Designing a minibinder against a reverse transcriptase-like protein

The target is a reverse transcriptase-like protein, or possibly one domain of it. The site spans the edge of a β-sheet and the helices and loops beside it, and mixes hydrophobic side chains with charged ones.

Target sequence: MIEVYIDGASKGNPGPSGAGVFIKGVQPPVQLSVPLGTMSNHEAEYRALLLALKYCIEHNYSTVSFRTDSQLVERALEKEYAKNKIFAPLLDEALQYIKNFDLFFIKWIPSSQNKVADELARKAILQN

The starting binder is a helical protein of 67 residues: VISSSEAFLRYERESFLRQLRKALAKAREMAEQGASPETVRRFAILAFEALIFHFRNDDEEDRERLQ

Structure prediction before any mutation:
């Protein structure tokens, strides 16, 4: 099964931001490091989610196990609801992408278990 | 009065059940759209197995203790 680790990072809130995506279960493992411009840390987490979803759809990864160290993103996906007007459209876009998957699972993990995705996100900040 | 460890385990159990219900709802939708009973049953089994794998321990130092 394809395991997808996502992380969004910002230097400041708001500040220069980056997305990190680490995908296991394929060989070689996929590592994405994408600069995001200026945004809040929470928005960067959503953008990392969207980047990973689009990548999986493009590469026909249809049964996927997502992990995030963002409780905000994980809970919004579980509830399919976000109150904040900035995050609600991002969540709605994510939910539309998720409809393309045979099986989509997401869970929260501690940041200590998300080090590769964190490193990729922080590297991306430097690419702004 | 639940400890933080008990609260986390309760949340994980509830998350497992919610995600299982979503997968089973998709299985029901497949049946309503004309998928064979065998196809639906296979999907449900694969979804359950994938969900068990999804909640396994991710710590690489503890991979030997995966269930």

Every structure and outcome here is a computer prediction, with no experimental check. Each mutant is built from, and compared with, the best design so far, called the parent sequence. Its changes carry forward only if it improves on that parent.

1. Against the target, Y11I is predicted to perform far worse than the parent sequence. Y11, on the binder's first helix, both rests against target E74 and hydrogen-bonds to it. Isoleucine is shorter, has no hydroxyl and makes no lasting contact. Binder Q19 also loses its hydrogen bond to target E78. New polar contacts from binder D58 and D62 apparently do not compensate.

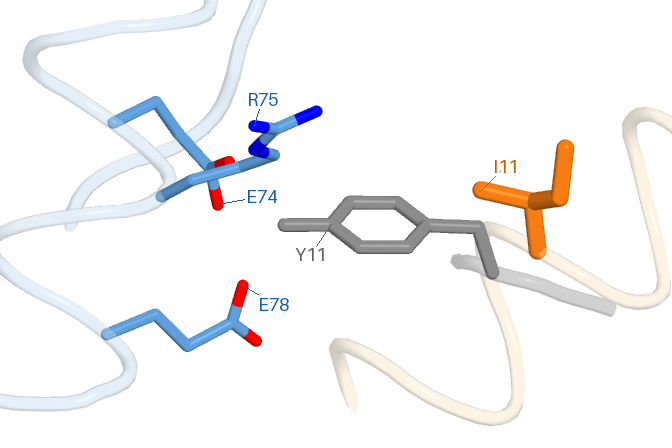
Y11I near target E74, R75 and E78, with the old side chain gray, the new one orange and target residues blue. Throughout, dashed lines are the polar contacts of just the one model drawn; the text follows the consensus of the predictions, so the two can differ.

2. With L51K+R56K+D58S, predicted affinity falls sharply, and the binder cannot be placed reliably. In the parent, L51 on the second helix lies against target F105, while R56 and D58 in the following loop form salt bridges with target E3, R67 and K107. Putting a charge against F105 could be costly, as could disturbing the loop, but the effects cannot be separated.

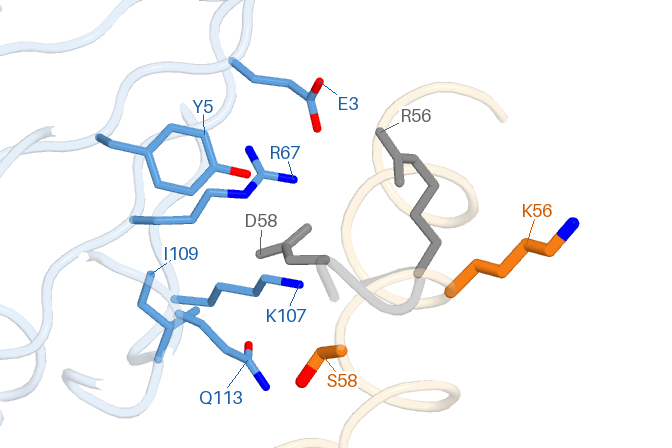
R56K+D58S, laid onto the parent's pose, near target E3, R67 and K107.

3. Relative to the parent sequence, Y11K+Q33S+I52L makes the modelled interaction much weaker. Binder positions 33 and 52 have no regular target contact before or after. K11 gives up the tyrosine's hold on target E74 and brings a positive charge near target R75, while binder F8, Q19 and F55 lose contacts. Given mutant 1, position 11 is the likeliest cause.

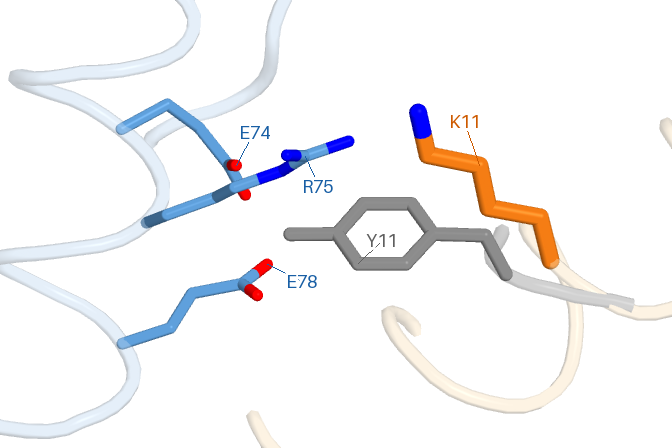
Y11K beside target E74, R75 and E78.

4. The predicted grip of A27G+M30R+L46R on the target tightens, and this mutant becomes the parent sequence. None of the three original residues keeps a target contact. Now R30, on the first helix, forms a salt bridge with target D102, and R46, on the second, brushes D102 and L103. G27 makes no contact, and binder K26 lets go of D102. Positive charge around this acidic loop residue is a plausible benefit, though no single change can be credited.

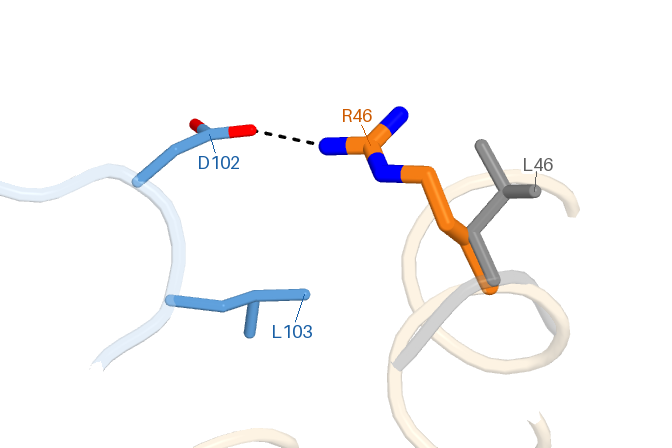
L46R beside target D102 and L103.

5. In silico, the affinity of A47G declines steeply from that of the parent sequence. The methyl group of A47, on the second helix, sits against target L103, whereas glycine only grazes L103 and F105. Binder K22 and F55 also lose contacts, with target E78 and K107 respectively. Removing the methyl probably leaves a hydrophobic gap and may make the helix less stable.

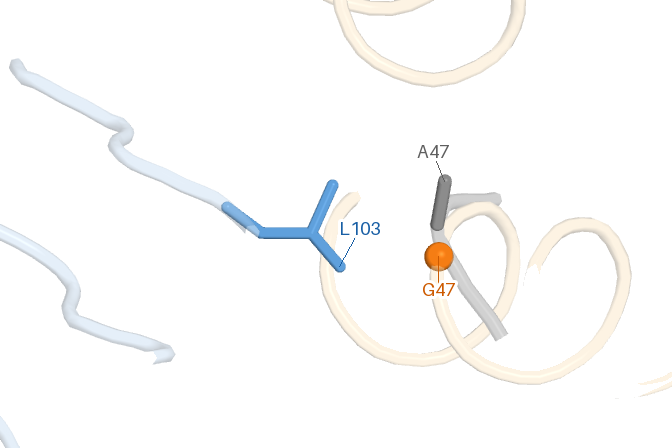
A47G beside target L103.

6. K26H+R46L+D59G is judged a much poorer binder in the prediction. H26 keeps the lysine's hydrogen bond to the backbone of target F101, and binder position 59 stays clear of the target. L46 still brushes target L103 but no longer D102, which binder F43 now touches. Two positive charges near D102 are largely removed, which may explain the loss, although the loop glycine could also contribute.

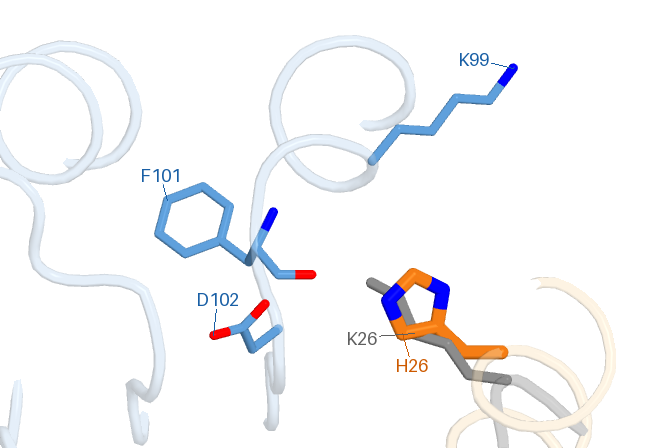
K26H near target K99, F101 and D102.

7. Against the target, A50G is predicted to outperform the parent sequence, and it joins the changes from mutant 4 in the new parent. A50, on the second helix, rests against target M1 and F105, while glycine touches them only lightly. Binder K22 gains a hydrogen bond to the backbone of target L77. Losing the methyl may let the binder settle more comfortably, so one substitution can have opposite effects a helical turn apart.

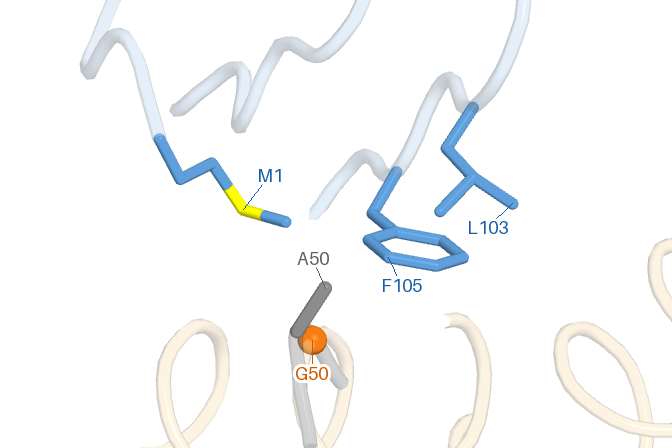
A50G near target M1, L103 and F105.

8. With R42A, predicted affinity stays about the same, so the parent sequence stands. Neither arginine nor alanine at this position on the second helix engages the target. Positive charge here seems to add little, presumably because it has no partner across the interface.

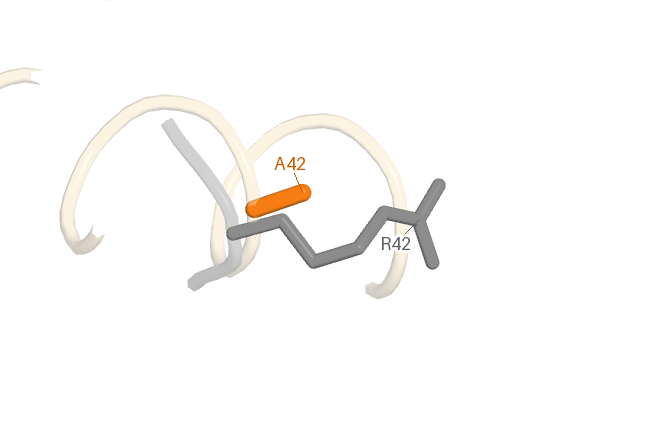
R42A, with no target residue close enough to draw.

9. Relative to the parent sequence, K22R+F55Y+D58N weakens the computed interaction. R22, on the first helix, keeps the lysine's salt bridge to target E80 and its hydrogen bonds to the backbone of L77 and E78. Y55 lies against target K107 as the phenylalanine does, and N58 removes a negative charge near target E3. These contacts look harmless or helpful and do not explain the decline.

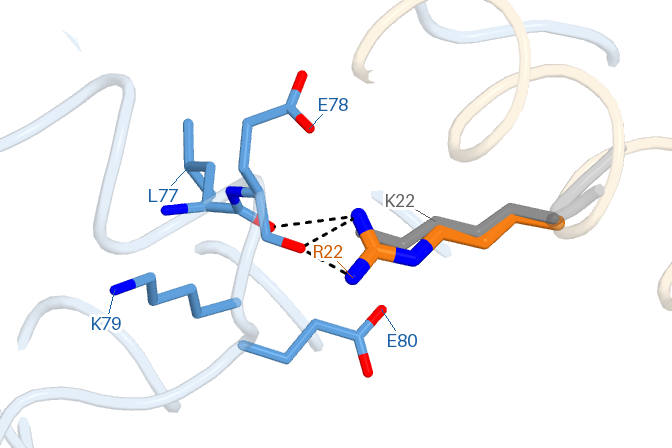
K22R near target L77, E78 and E80.

10. The modelled grip of L9G+Q19A+L51I loosens greatly, and no dependable docking position emerges. In the parent, Q19 on the first helix touches target E78 and F105 and hydrogen-bonds to the backbone of I106. Alanine can supply neither that reach nor that bond. This is a likely cause, but L51I alters another partner of F105, and L9G, though outside the interface, may destabilize the helix.

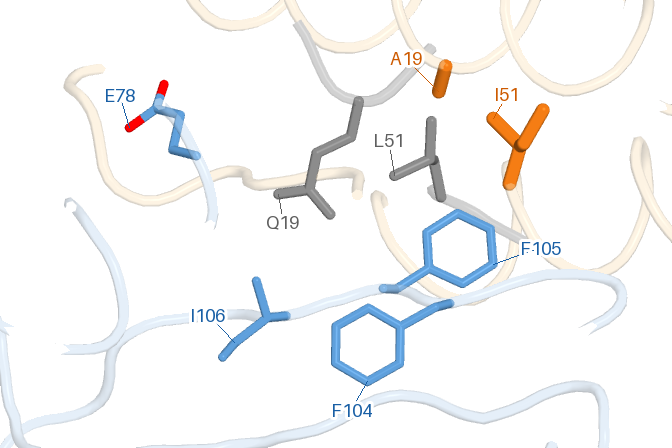
Q19A+L51I near target E78, F105 and I106.

11. In silico, A23V has far lower affinity than the parent sequence. A23, on the first helix, just reaches target L103. Valine gains contact with target F105, but binder K22 loses its bond to the L77 backbone and F55 leaves K107. The branched side chain may wedge the surfaces apart, so a new hydrophobic contact is not automatically a gain.

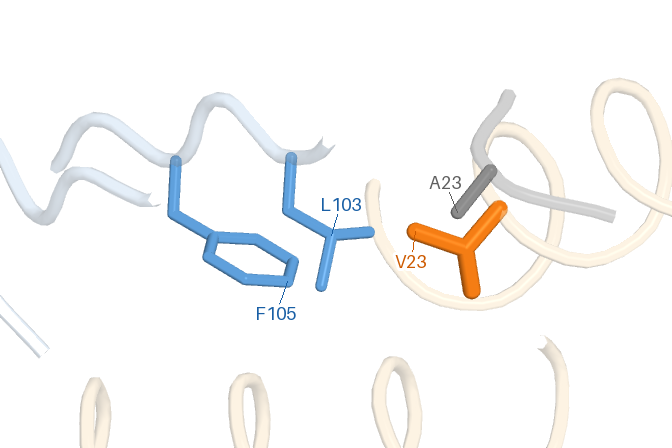
A23V beside target L103 and F105.

12. Binding of Y11F+R56S+D62V is predicted to be far worse. F11 keeps the ring but lacks the hydroxyl that bonds to target E74, and only skims E74 and R75. S56 loses the backbone hydrogen bond to target K107, and V62, on the third helix, loses a salt bridge to target K24. Binder F8 also leaves target W108. The result fits a need for tyrosine at position 11 without proving it.

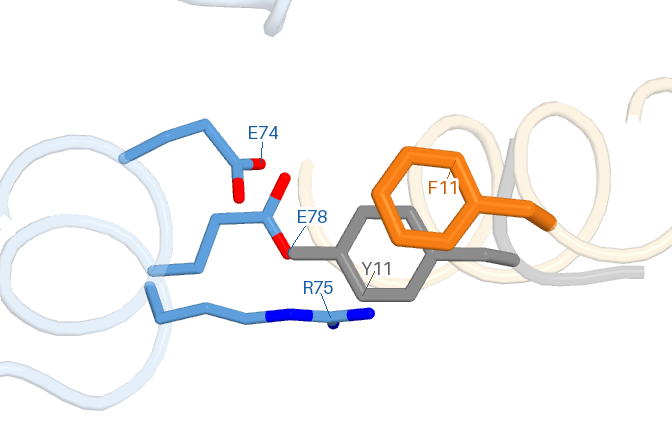
Y11F beside target E74, R75 and E78.

13. Against the target, A47L is expected to perform much worse than the parent sequence, and its placement becomes uncertain. In this parent, A47 lightly touches target L103 and F105, and leucine probably cannot fit in that space. Taken with mutant 5, this suggests that position 47 has room for a methyl group and benefits from having one.

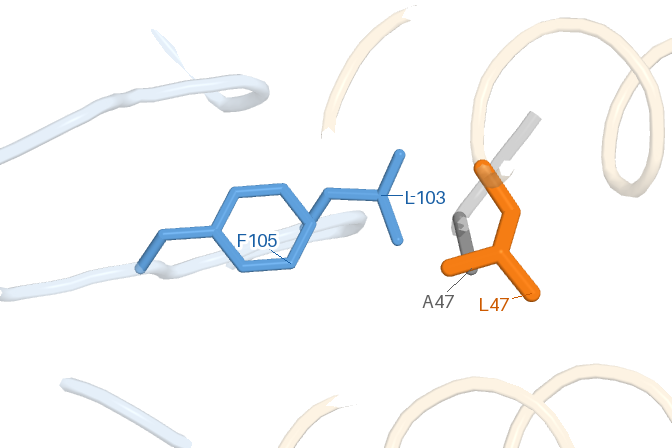
A47L beside target L103 and F105.

14. D58T roughly retains the predicted affinity of the parent sequence and is not carried forward. In this parent, loop residue D58 sits near the like charge of target E3 and no longer has its starting salt bridges. Threonine removes that repulsion and adds no contact, so the repulsion probably costs little.

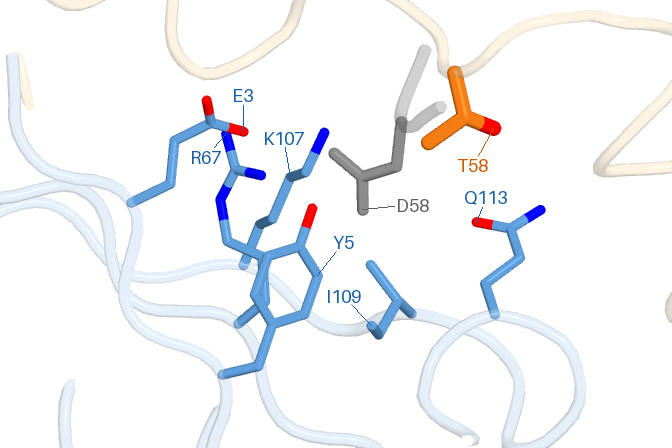
D58T near target E3, R67 and K107.

15. Relative to the parent sequence, F16M+K22R+L51I makes the predicted interaction weaker. Binder position 16 stays off the target, and I51 keeps the contact with target F105. R22 holds the salt bridge to target E80 but loses the bond to the L77 backbone. Binder Q19, K26 and R46 gain hydrogen bonds, so the contacts give no clear explanation. K22R is shared with mutant 9, making it a suspect, but it is never tested alone.

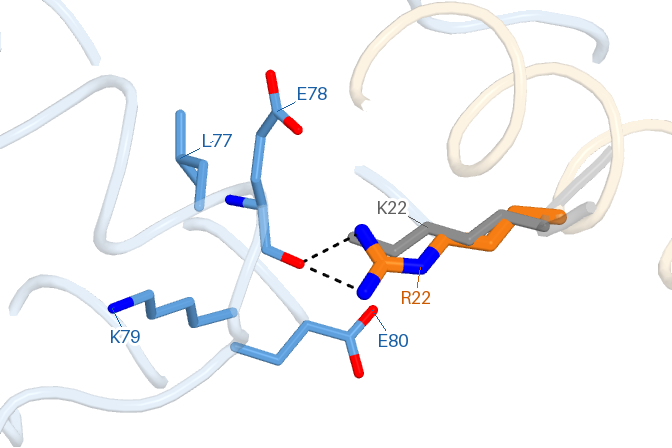
K22R beside target L77, E78 and E80.

16. The computed grip of R13M+A47G+L51I slackens drastically, leaving the binding geometry unresolved. In the parent, R13 makes no target contact, while A47 and L51 face the target's L103 and F105 patch. I51 is compatible with docking in mutant 15, whereas A47G alone is costly in mutant 5, so suspicion falls mainly on the glycine.

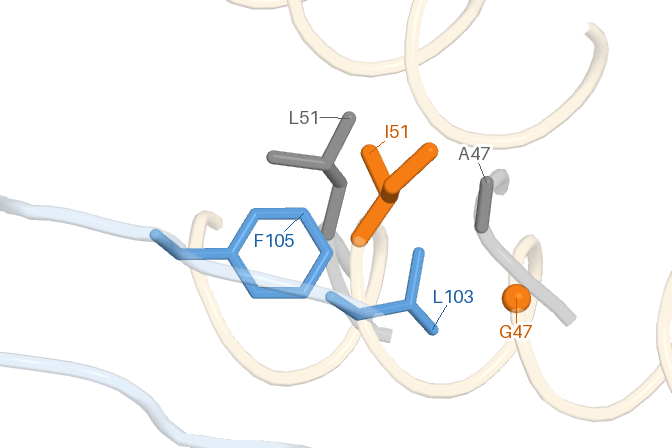
A47G+L51I near target L103 and F105.

17. In silico, the affinity of R63M is on par with that of the parent sequence, which stays in place. Neither side chain at this position on the third helix makes lasting contact with the target, which probably explains the tolerance.

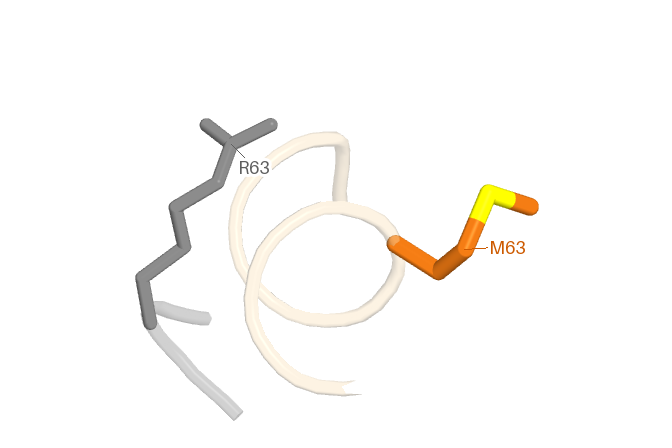
R63M, with the parent laid onto the new pose and no target residue close enough to draw.

18. A47G+N57D+R65M is judged far worse in predicted binding. G47 still grazes target L103 and F105, binder position 57 makes no contact before or after, and M65 removes a positive charge near target K24. Binder Q19 and K26 gain hydrogen bonds, but R46 loses the salt bridge it makes with target D102 in this parent. The missing methyl at position 47 is again the likeliest cause.

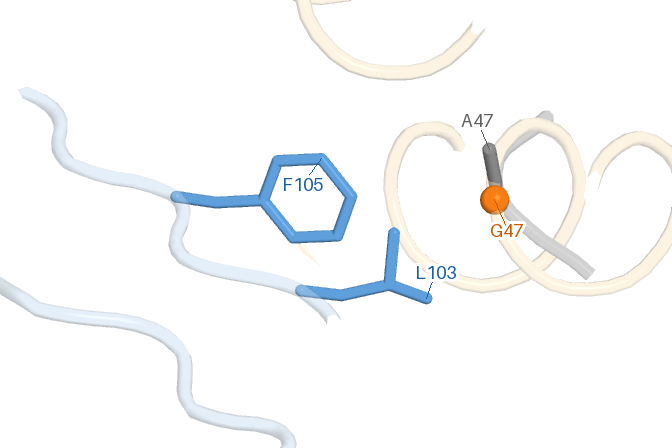
A47G next to target L103 and F105.

The best design overall is mutant 7, which carries A27G+M30R+L46R+A50G and is predicted to bind far better than the starting design.

Final sequence: VISSSEAFLRYERESFLRQLRKALAKGRERAEQGASPETVRRFAIRAFEGLIFHFRNDDEEDRERLQ

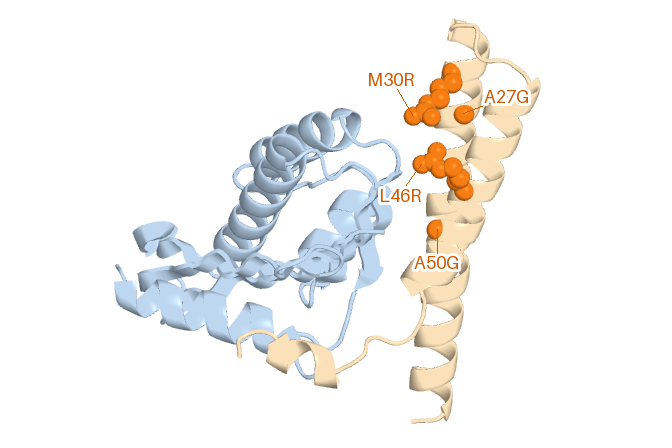
The final complex, with the target pale blue, the binder pale orange and side chains that differ from the start shown as orange spheres.

What does this target want? The predictions favor a close hydrophobic fit over its L103 and F105, supplied by binder F43 and L51, with small residues nearby: alanine at 23 and 47, and glycine at 50. Along the target's strand, they favor keeping binder Q19 and H54, which hydrogen-bond to the backbone of I106, although neither is tested alone. Binder F8, F53 and F55 add aromatic contacts with target W108, M1 and K107 respectively.

Around that center, the predictions favor hydrogen-bond donors and positive charges facing the target's acidic residues: tyrosine at 11 for E74, S15 and R18 for E78, lysine at 22 for E80, and arginines at 30 and 46 for D102. The support for those two arginines comes only from combined changes. Binder positions 42, 58 and 63 tolerate the single changes tried there.

The predictions argue against replacing Y11, adding bulk at 23 or 47, or trimming 47 to glycine. Less certainly, they also disfavor placing a charge against target F105 or removing positive charge near D102.